Interviewer: How does a nanobody grip a site where greasy helix and strand side chains lie beside charged loop residues? The target comes from an asterid short chain alcohol dehydrogenase.

Target sequence: MAEVTQKLKGKVAIVTGGASGIGEATARLFAQHGARAVVIADIQDGKGRAVAVSIPSQICSYVQCDVSDENQVKAMVDWTVQKYGQLDIMFSNAGVVGPLAHPPLR

Starting nanobody: EVQLVESGGGLVQAGGSLGLSCSASGLIDSILLTGWYRQAPGKQREFVARISPVGNTNYADTVKGRFTISRDNAKNTVYLQMNSLKPEDTAVYYCSSLDVTMERYWGQGTLVTVSS

Structure prediction before any mutation:
Amino acid sequence: MAEVTQKLKGKVAIVTGGASGIGEATARLFAQHGARAVVIADIQDGKGRAVAVSIPSQICSYVQCDVSDENQVKAMVDWTVQKYGQLDIMFSNAGVVGPLAHPPLR
Amino acid sequence: EVQLVESGGGLVQAGGSLGLSCSASGLIDSILLTGWYRQAPGKQREFVARISPVGNTNYADTVKGRFTISRDNAKNTVYLQMNSLKPEDTAVYYCSSLDVTMERYWGQGTLVTVSS
Repeated sequence: MAEVTQKLKGKVAIVTGGASGIGEATARLFAQHGARAVVIADIQDGKGRAVAVSIPSQICSYVQCDVSDENQVKAMVDWTVQKYGQLDIMFSNAGVVGPLAHPPLR
Repeated sequence: EVQLVESGGGLVQAGGSLGLSCSASGLIDSILLTGWYRQAPGKQREFVARISPVGNTNYADTVKGRFTISRDNAKNTVYLQMNSLKPEDTAVYYCSSLDVTMERYWGQGTLVTVSS
């Protein structure tokens, strides 16, 4: 099997809407490109946990988050930084406004 | 590092159809989304449609049911089939790709004019 370029080595990413569709596909690509951690954030807890366990297990976690609720988004980010020490990338199904709209958290 | 080339723009009557193509080349193995944006004169550029490498799609509400995005991975080409065109669809259409590092690439754009 051909190796995939490891552009995300050492990086921590959140994928909102990661339980299905483009979000799920994005989470898998992040893992394939060497992400240190991928956090699946969704309100579809069963589907989101299933995606998380289907990705090699050391790097993928699931967090419930309703992204329409600013407090839940803050809690998701805080949890990620507490667990992994950094946040480099936030991918949103609603339009990829994470790193393009503001710098990653340290 | 990624080059995108659009084709297929032109003049079409309202109610008509037009197909756009976007060919990608370069270091494309890390592209997580490819899609179409459009910009009418004096307006902000707006999202039209996007597709993942495995075929998941999203559409802007203004084009749902009229536009279809698809891809041919063997040709590294993404298509936008535009049906039931309206004068409001007149714009420069840009192909865009987003890679896993969140870097975005743009084509030069192709003009679509829908006449009444």

Designer: It has to cover nonpolar surface without stranding charges. Initially, binder L32, L33, V100 and M102 rest on a patch that includes target I22, F30 and F91, while binder S30 and D99 engage target K7. Numbering is sequential along each chain, with no antibody scheme. Every structure and outcome here is a computed view of the interface, not a laboratory measurement.

Interviewer: Call the best design so far the template. Is binding predicted to be enhanced by the binder swaps P53Q/L98F?

Designer: No, greatly diminished. Binder P53 in CDR2 only grazes target L29, as L98 in CDR3 does target F91. The variant cannot be placed reliably, so neither swap can be singled out.

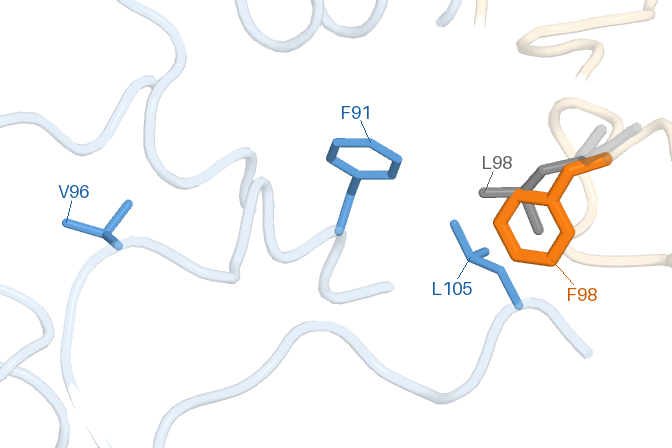
L98F near target F91, V96 and L105, with the old side chain gray, the new one orange and target residues blue. Throughout, dashed lines are the polar contacts of just the one model drawn; a bond that most other predictions lack is treated as absent in the text.

Interviewer: Is L32I/L33F, in CDR1, expected to bind worse than the template?

Designer: No, better, and it becomes the template. Binder I32 keeps leucine's contacts with target T26, F30 and F91. Binder F33 gives up target I22 but stays against F91. Aromatic pairing may help, though the swaps are not separated.

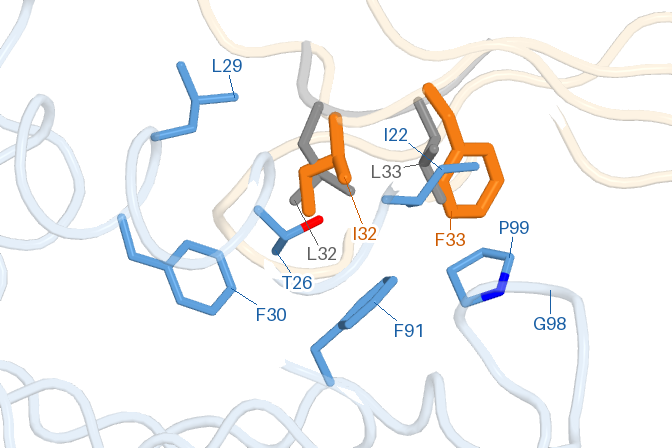
L32I/L33F with target I22, T26, F30 and F91.

Interviewer: What is the expected outcome of S30H/R50V/S52I?

Designer: Likely much impaired. Binder H30 touches target T5, K7 and H33 but lacks serine's hydrogen bond to K7. In CDR2, V50 loses arginine's hydrogen bond to target N93, while I52 meets target I22 and A25. The pose shifts, and binder D99 loses its salt bridge to target K7. The added contacts apparently fail to repay the polar losses.

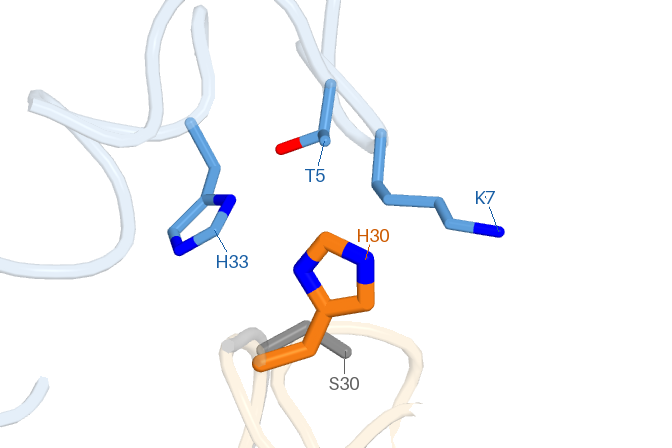
S30H with target T5, K7 and H33.

Interviewer: How would you characterise the predicted effect of D29I/V54L?

Designer: Strongly unfavourable. Binder D29 in CDR1 skims target L29 and H33, and V54 in CDR2 skims target A25. No dependable pose emerges for the variant, and such light contacts don't explain why.

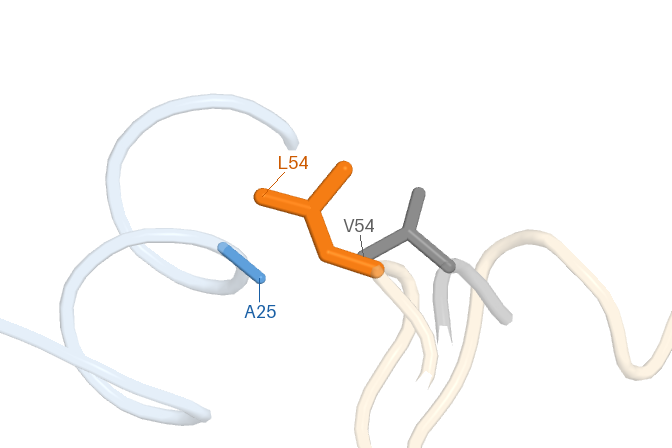
V54L, laid onto the template's pose, beside target A25.

Interviewer: Does S30D/I32L/N58L enhance modelled binding?

Designer: No, it falls sharply, with no trustworthy placement. The design replaces binder S30, which bonds to target K7, restores leucine at 32, and alters N58, which lies loosely by target I22 and N93. An acid near lysine sounds attractive, but it is not enough in this combination.

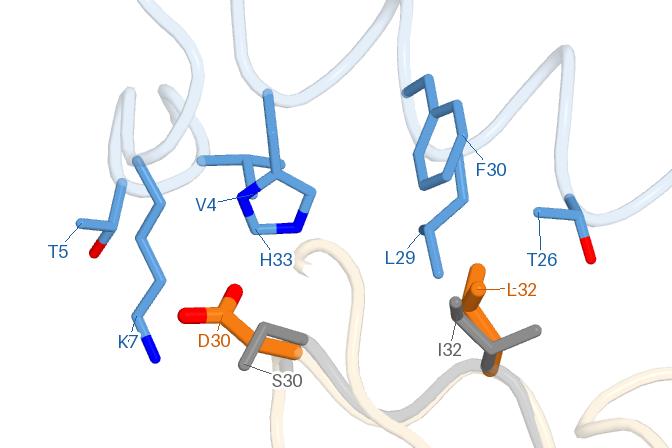
I32L/S30D, laid onto the template's pose, near target K7, T26, F30 and H33.

Interviewer: Is S30I/I32T predicted to be worse?

Designer: Yes, far worse. Binder I30 touches target K7 and H33 but has no hydroxyl to bond with. The smaller, more polar T32 keeps target T26 and loses F30 and F91. Binder D99 and V100 also let go of target K7, so both the polar and greasy contacts seem to suffer.

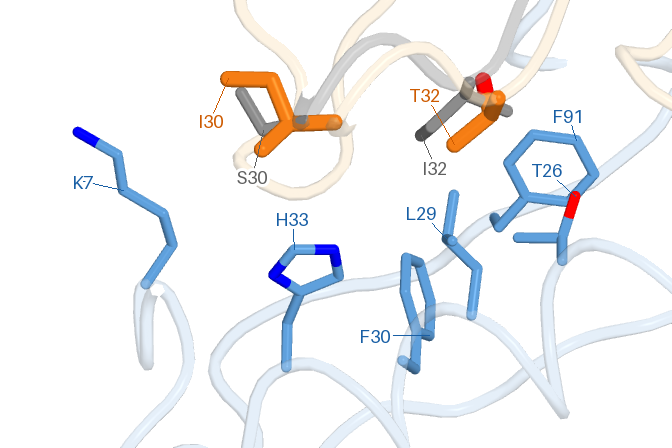
I32T/S30I with target K7, T26, F30 and F91.

Interviewer: What do you expect from L98V alone?

Designer: Likely comparable binding, so the template stays. Binder L98 rests against target F91, whereas the shorter valine holds no steady contact. Binder I32 and M102 lose target F30, and I32 gains target L29. The leucine's contact appears dispensable.

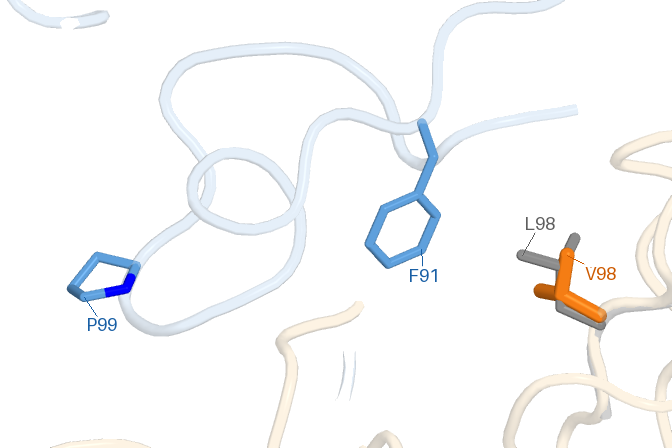
L98V near target F91 and P99.

Interviewer: Characterise the computed effect of M102Y/R104L, in CDR3.

Designer: Very unfavourable, and the pose becomes uncertain. In the template, binder M102 lies against target F30, I89 and F91, and R104 against target L100. A rigid tyrosine may fit poorly where methionine can flex, but losing the arginine could also matter.

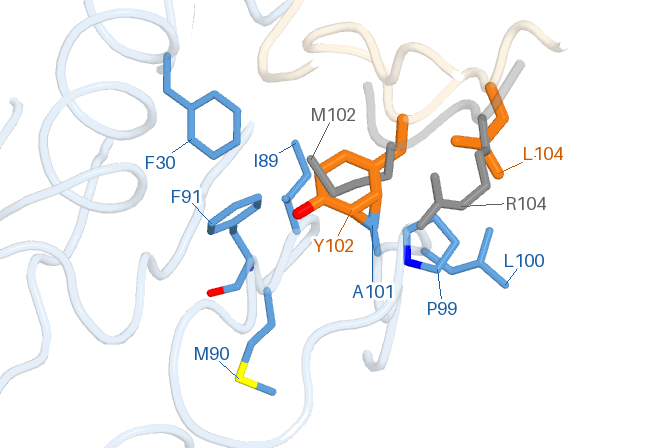
M102Y/R104L with target F30, I89, F91 and L100.

Interviewer: Is predicted binding enhanced by S30L on its own?

Designer: No, heavily diminished, with no convincing pose. This isolates binder position 30. Serine is small and hydrogen bonds to target K7, while leucine is bulkier and cannot. I infer that small size, the hydroxyl or both matter here.

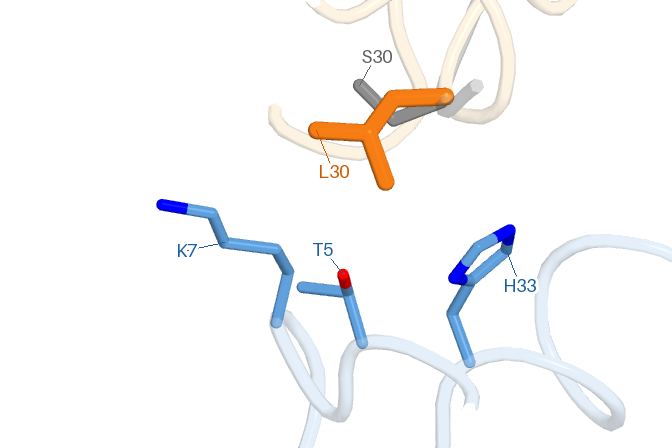
S30L near target T5, K7 and H33.

Interviewer: Does L27R/S30I/N58G look worse in the predictions?

Designer: Yes, much worse, and its placement is unresolved. Binder L27 in CDR1 leans on target K7, so arginine could bring like charges together. The S30 hydroxyl disappears again, and glycine removes the lightly engaged N58 side chain. Any of these could contribute.

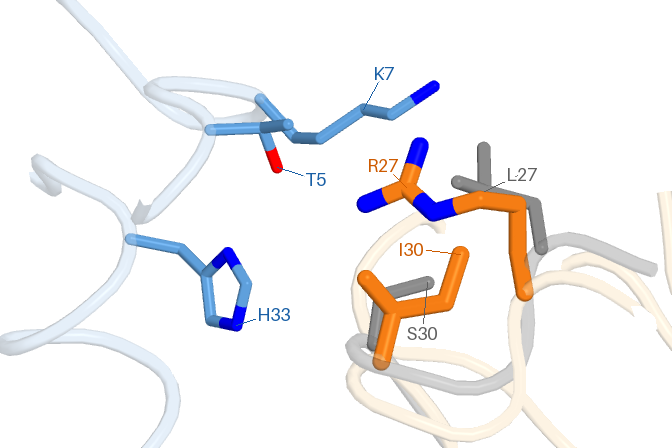
S30I/L27R near target T5, K7 and H33.

Interviewer: What is the expected outcome of D99E?

Designer: Likely improved, and it becomes the template. Binder E99 in CDR3 keeps aspartate's salt bridge to target K7 and now also lies against that lysine. The extra methylene probably adds nonpolar contact while preserving the charge pair.

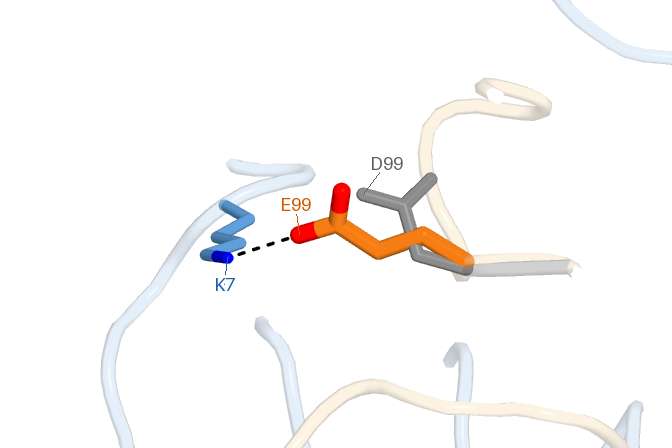
D99E with target K7.

Interviewer: And the modelled effect of N56V, in CDR2?

Designer: Strongly unfavourable. Asparagine and valine at this binder position both touch target G21 and I22, so the contacts don't explain the drop.

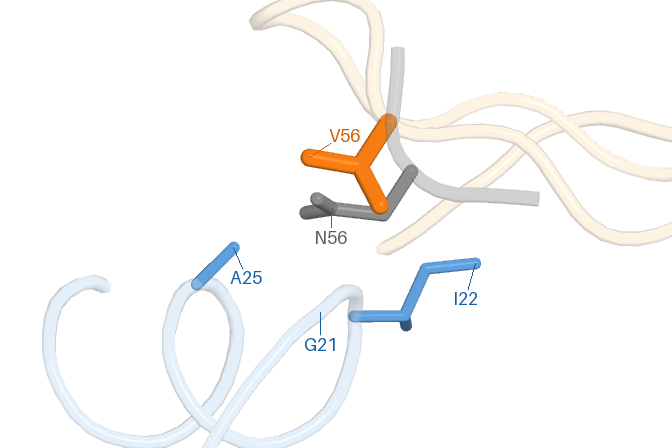
N56V with target G21, I22 and A25.

Interviewer: Is D29P/S30T/V100I predicted to enhance binding?

Designer: No, it is far weaker, and the pose moves. Binder P29 loses aspartate's backbone hydrogen bond to target H33, possibly because proline has no amide hydrogen. T30 still bonds to target K7, and I100 keeps valine's contacts with target K7, L8, L29, F30 and H33. A hydroxyl at binder position 30 is evidently no guarantee.

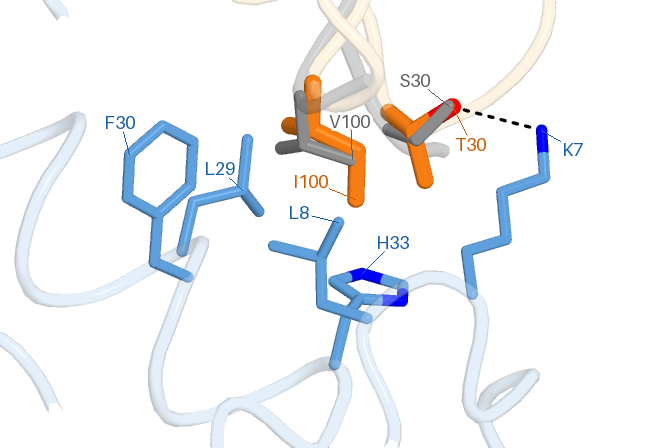
V100I/S30T with target K7, L8, L29, F30 and H33.

Interviewer: Is S52I/N56V/N58D expected to be worse than the template?

Designer: No, better, and all three swaps carry forward. Binder I52 settles against target I22, which serine only brushed. V56 keeps target I22 but loses G21. D58 forms a salt bridge with target R106, which asparagine could not. Binder R50 also meets R106, so the acid may offset their like charges. Binder M102 loses target F30. Since N56V alone fares badly, its effect seems to depend on its neighbours.

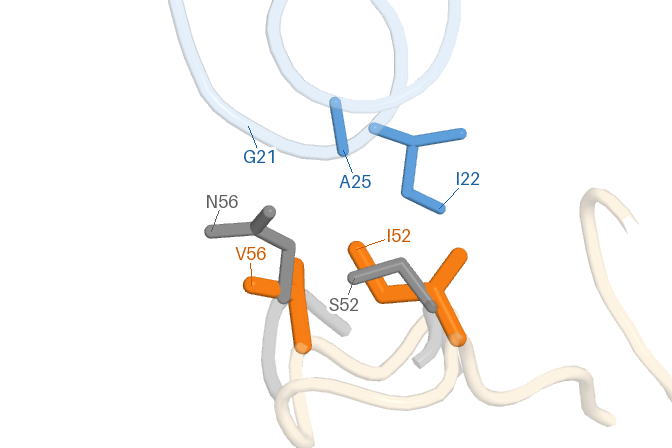
N56V/S52I with target G21, I22 and A25.

Interviewer: What outcome do you expect for I52L?

Designer: Likely impaired. Leucine still contacts target I22, and binder D58 now touches it too. Isoleucine's branching close to the backbone may fit better, but the contacts alone don't settle that.

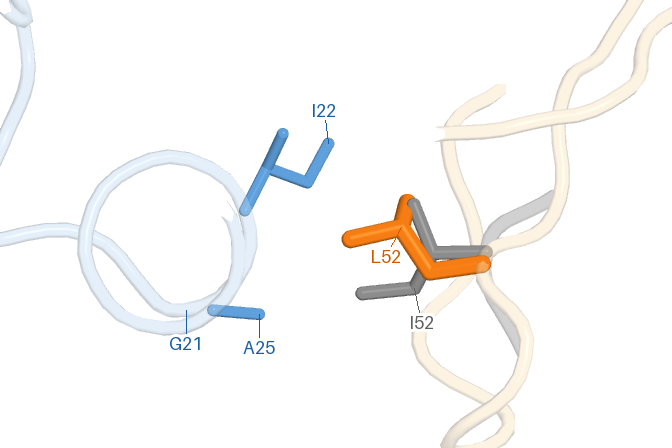
I52L with target G21, I22 and A25.

Interviewer: Characterise the predicted effect of I31H, in CDR1.

Designer: Markedly unfavourable. Either side chain scarcely reaches target L29. Elsewhere, binder R50 loses its hydrogen bond to the backbone of target L105, while binder R104 gains one and Y37 touches that leucine. The effect may be indirect, perhaps through the shape of CDR1.

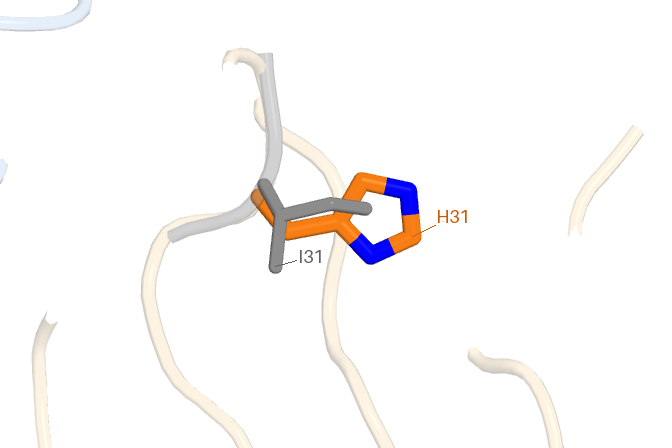
I31H, with no target residue close enough to be drawn.

Interviewer: Which design is best overall?

Designer: The one carrying L32I/L33F/S52I/N56V/N58D/D99E. It is predicted to bind far better than the start, with a confidently modelled interface.

Final sequence: EVQLVESGGGLVQAGGSLGLSCSASGLIDSIIFTGWYRQAPGKQREFVARIIPVGVTDYADTVKGRFTISRDNAKNTVYLQMNSLKPEDTAVYYCSSLEVTMERYWGQGTLVTVSS

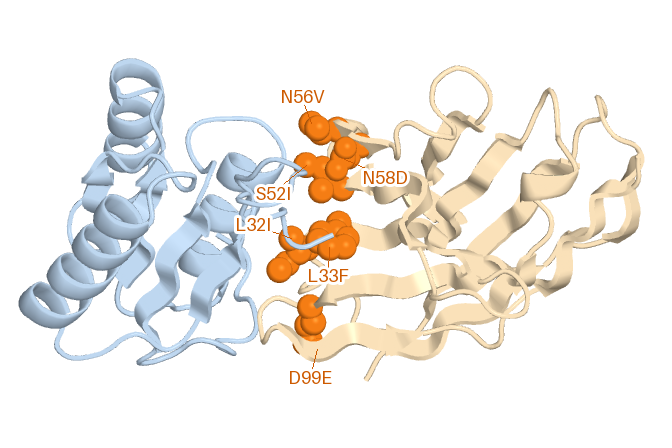
The final complex, with the target pale blue, the binder pale orange and side chains that differ from the start as orange spheres.

Interviewer: What does this target want from a binder?

Designer: The predictions favour nonpolar cover with an acid at each end. Binder I32, F33, V100 and M102 cover the patch around target F30 and F91, while the branched I52 and V56 meet target I22. At target K7, they favour a small serine at binder position 30 and the longer acid, glutamate, at 99. At target R106, they favour binder D58, with F33, Y37, F47 and R50 gathered around the arginine.

Binder position 98 tolerates a smaller side chain. Avoid leucine at 30 or 52, histidine at 31, and valine at 56 without its accompanying swaps. Be wary of a polar residue at 32, proline at 29 or tyrosine at 102, although those appear only in combinations. Even a binder residue that hardly touches the target may be costly to change.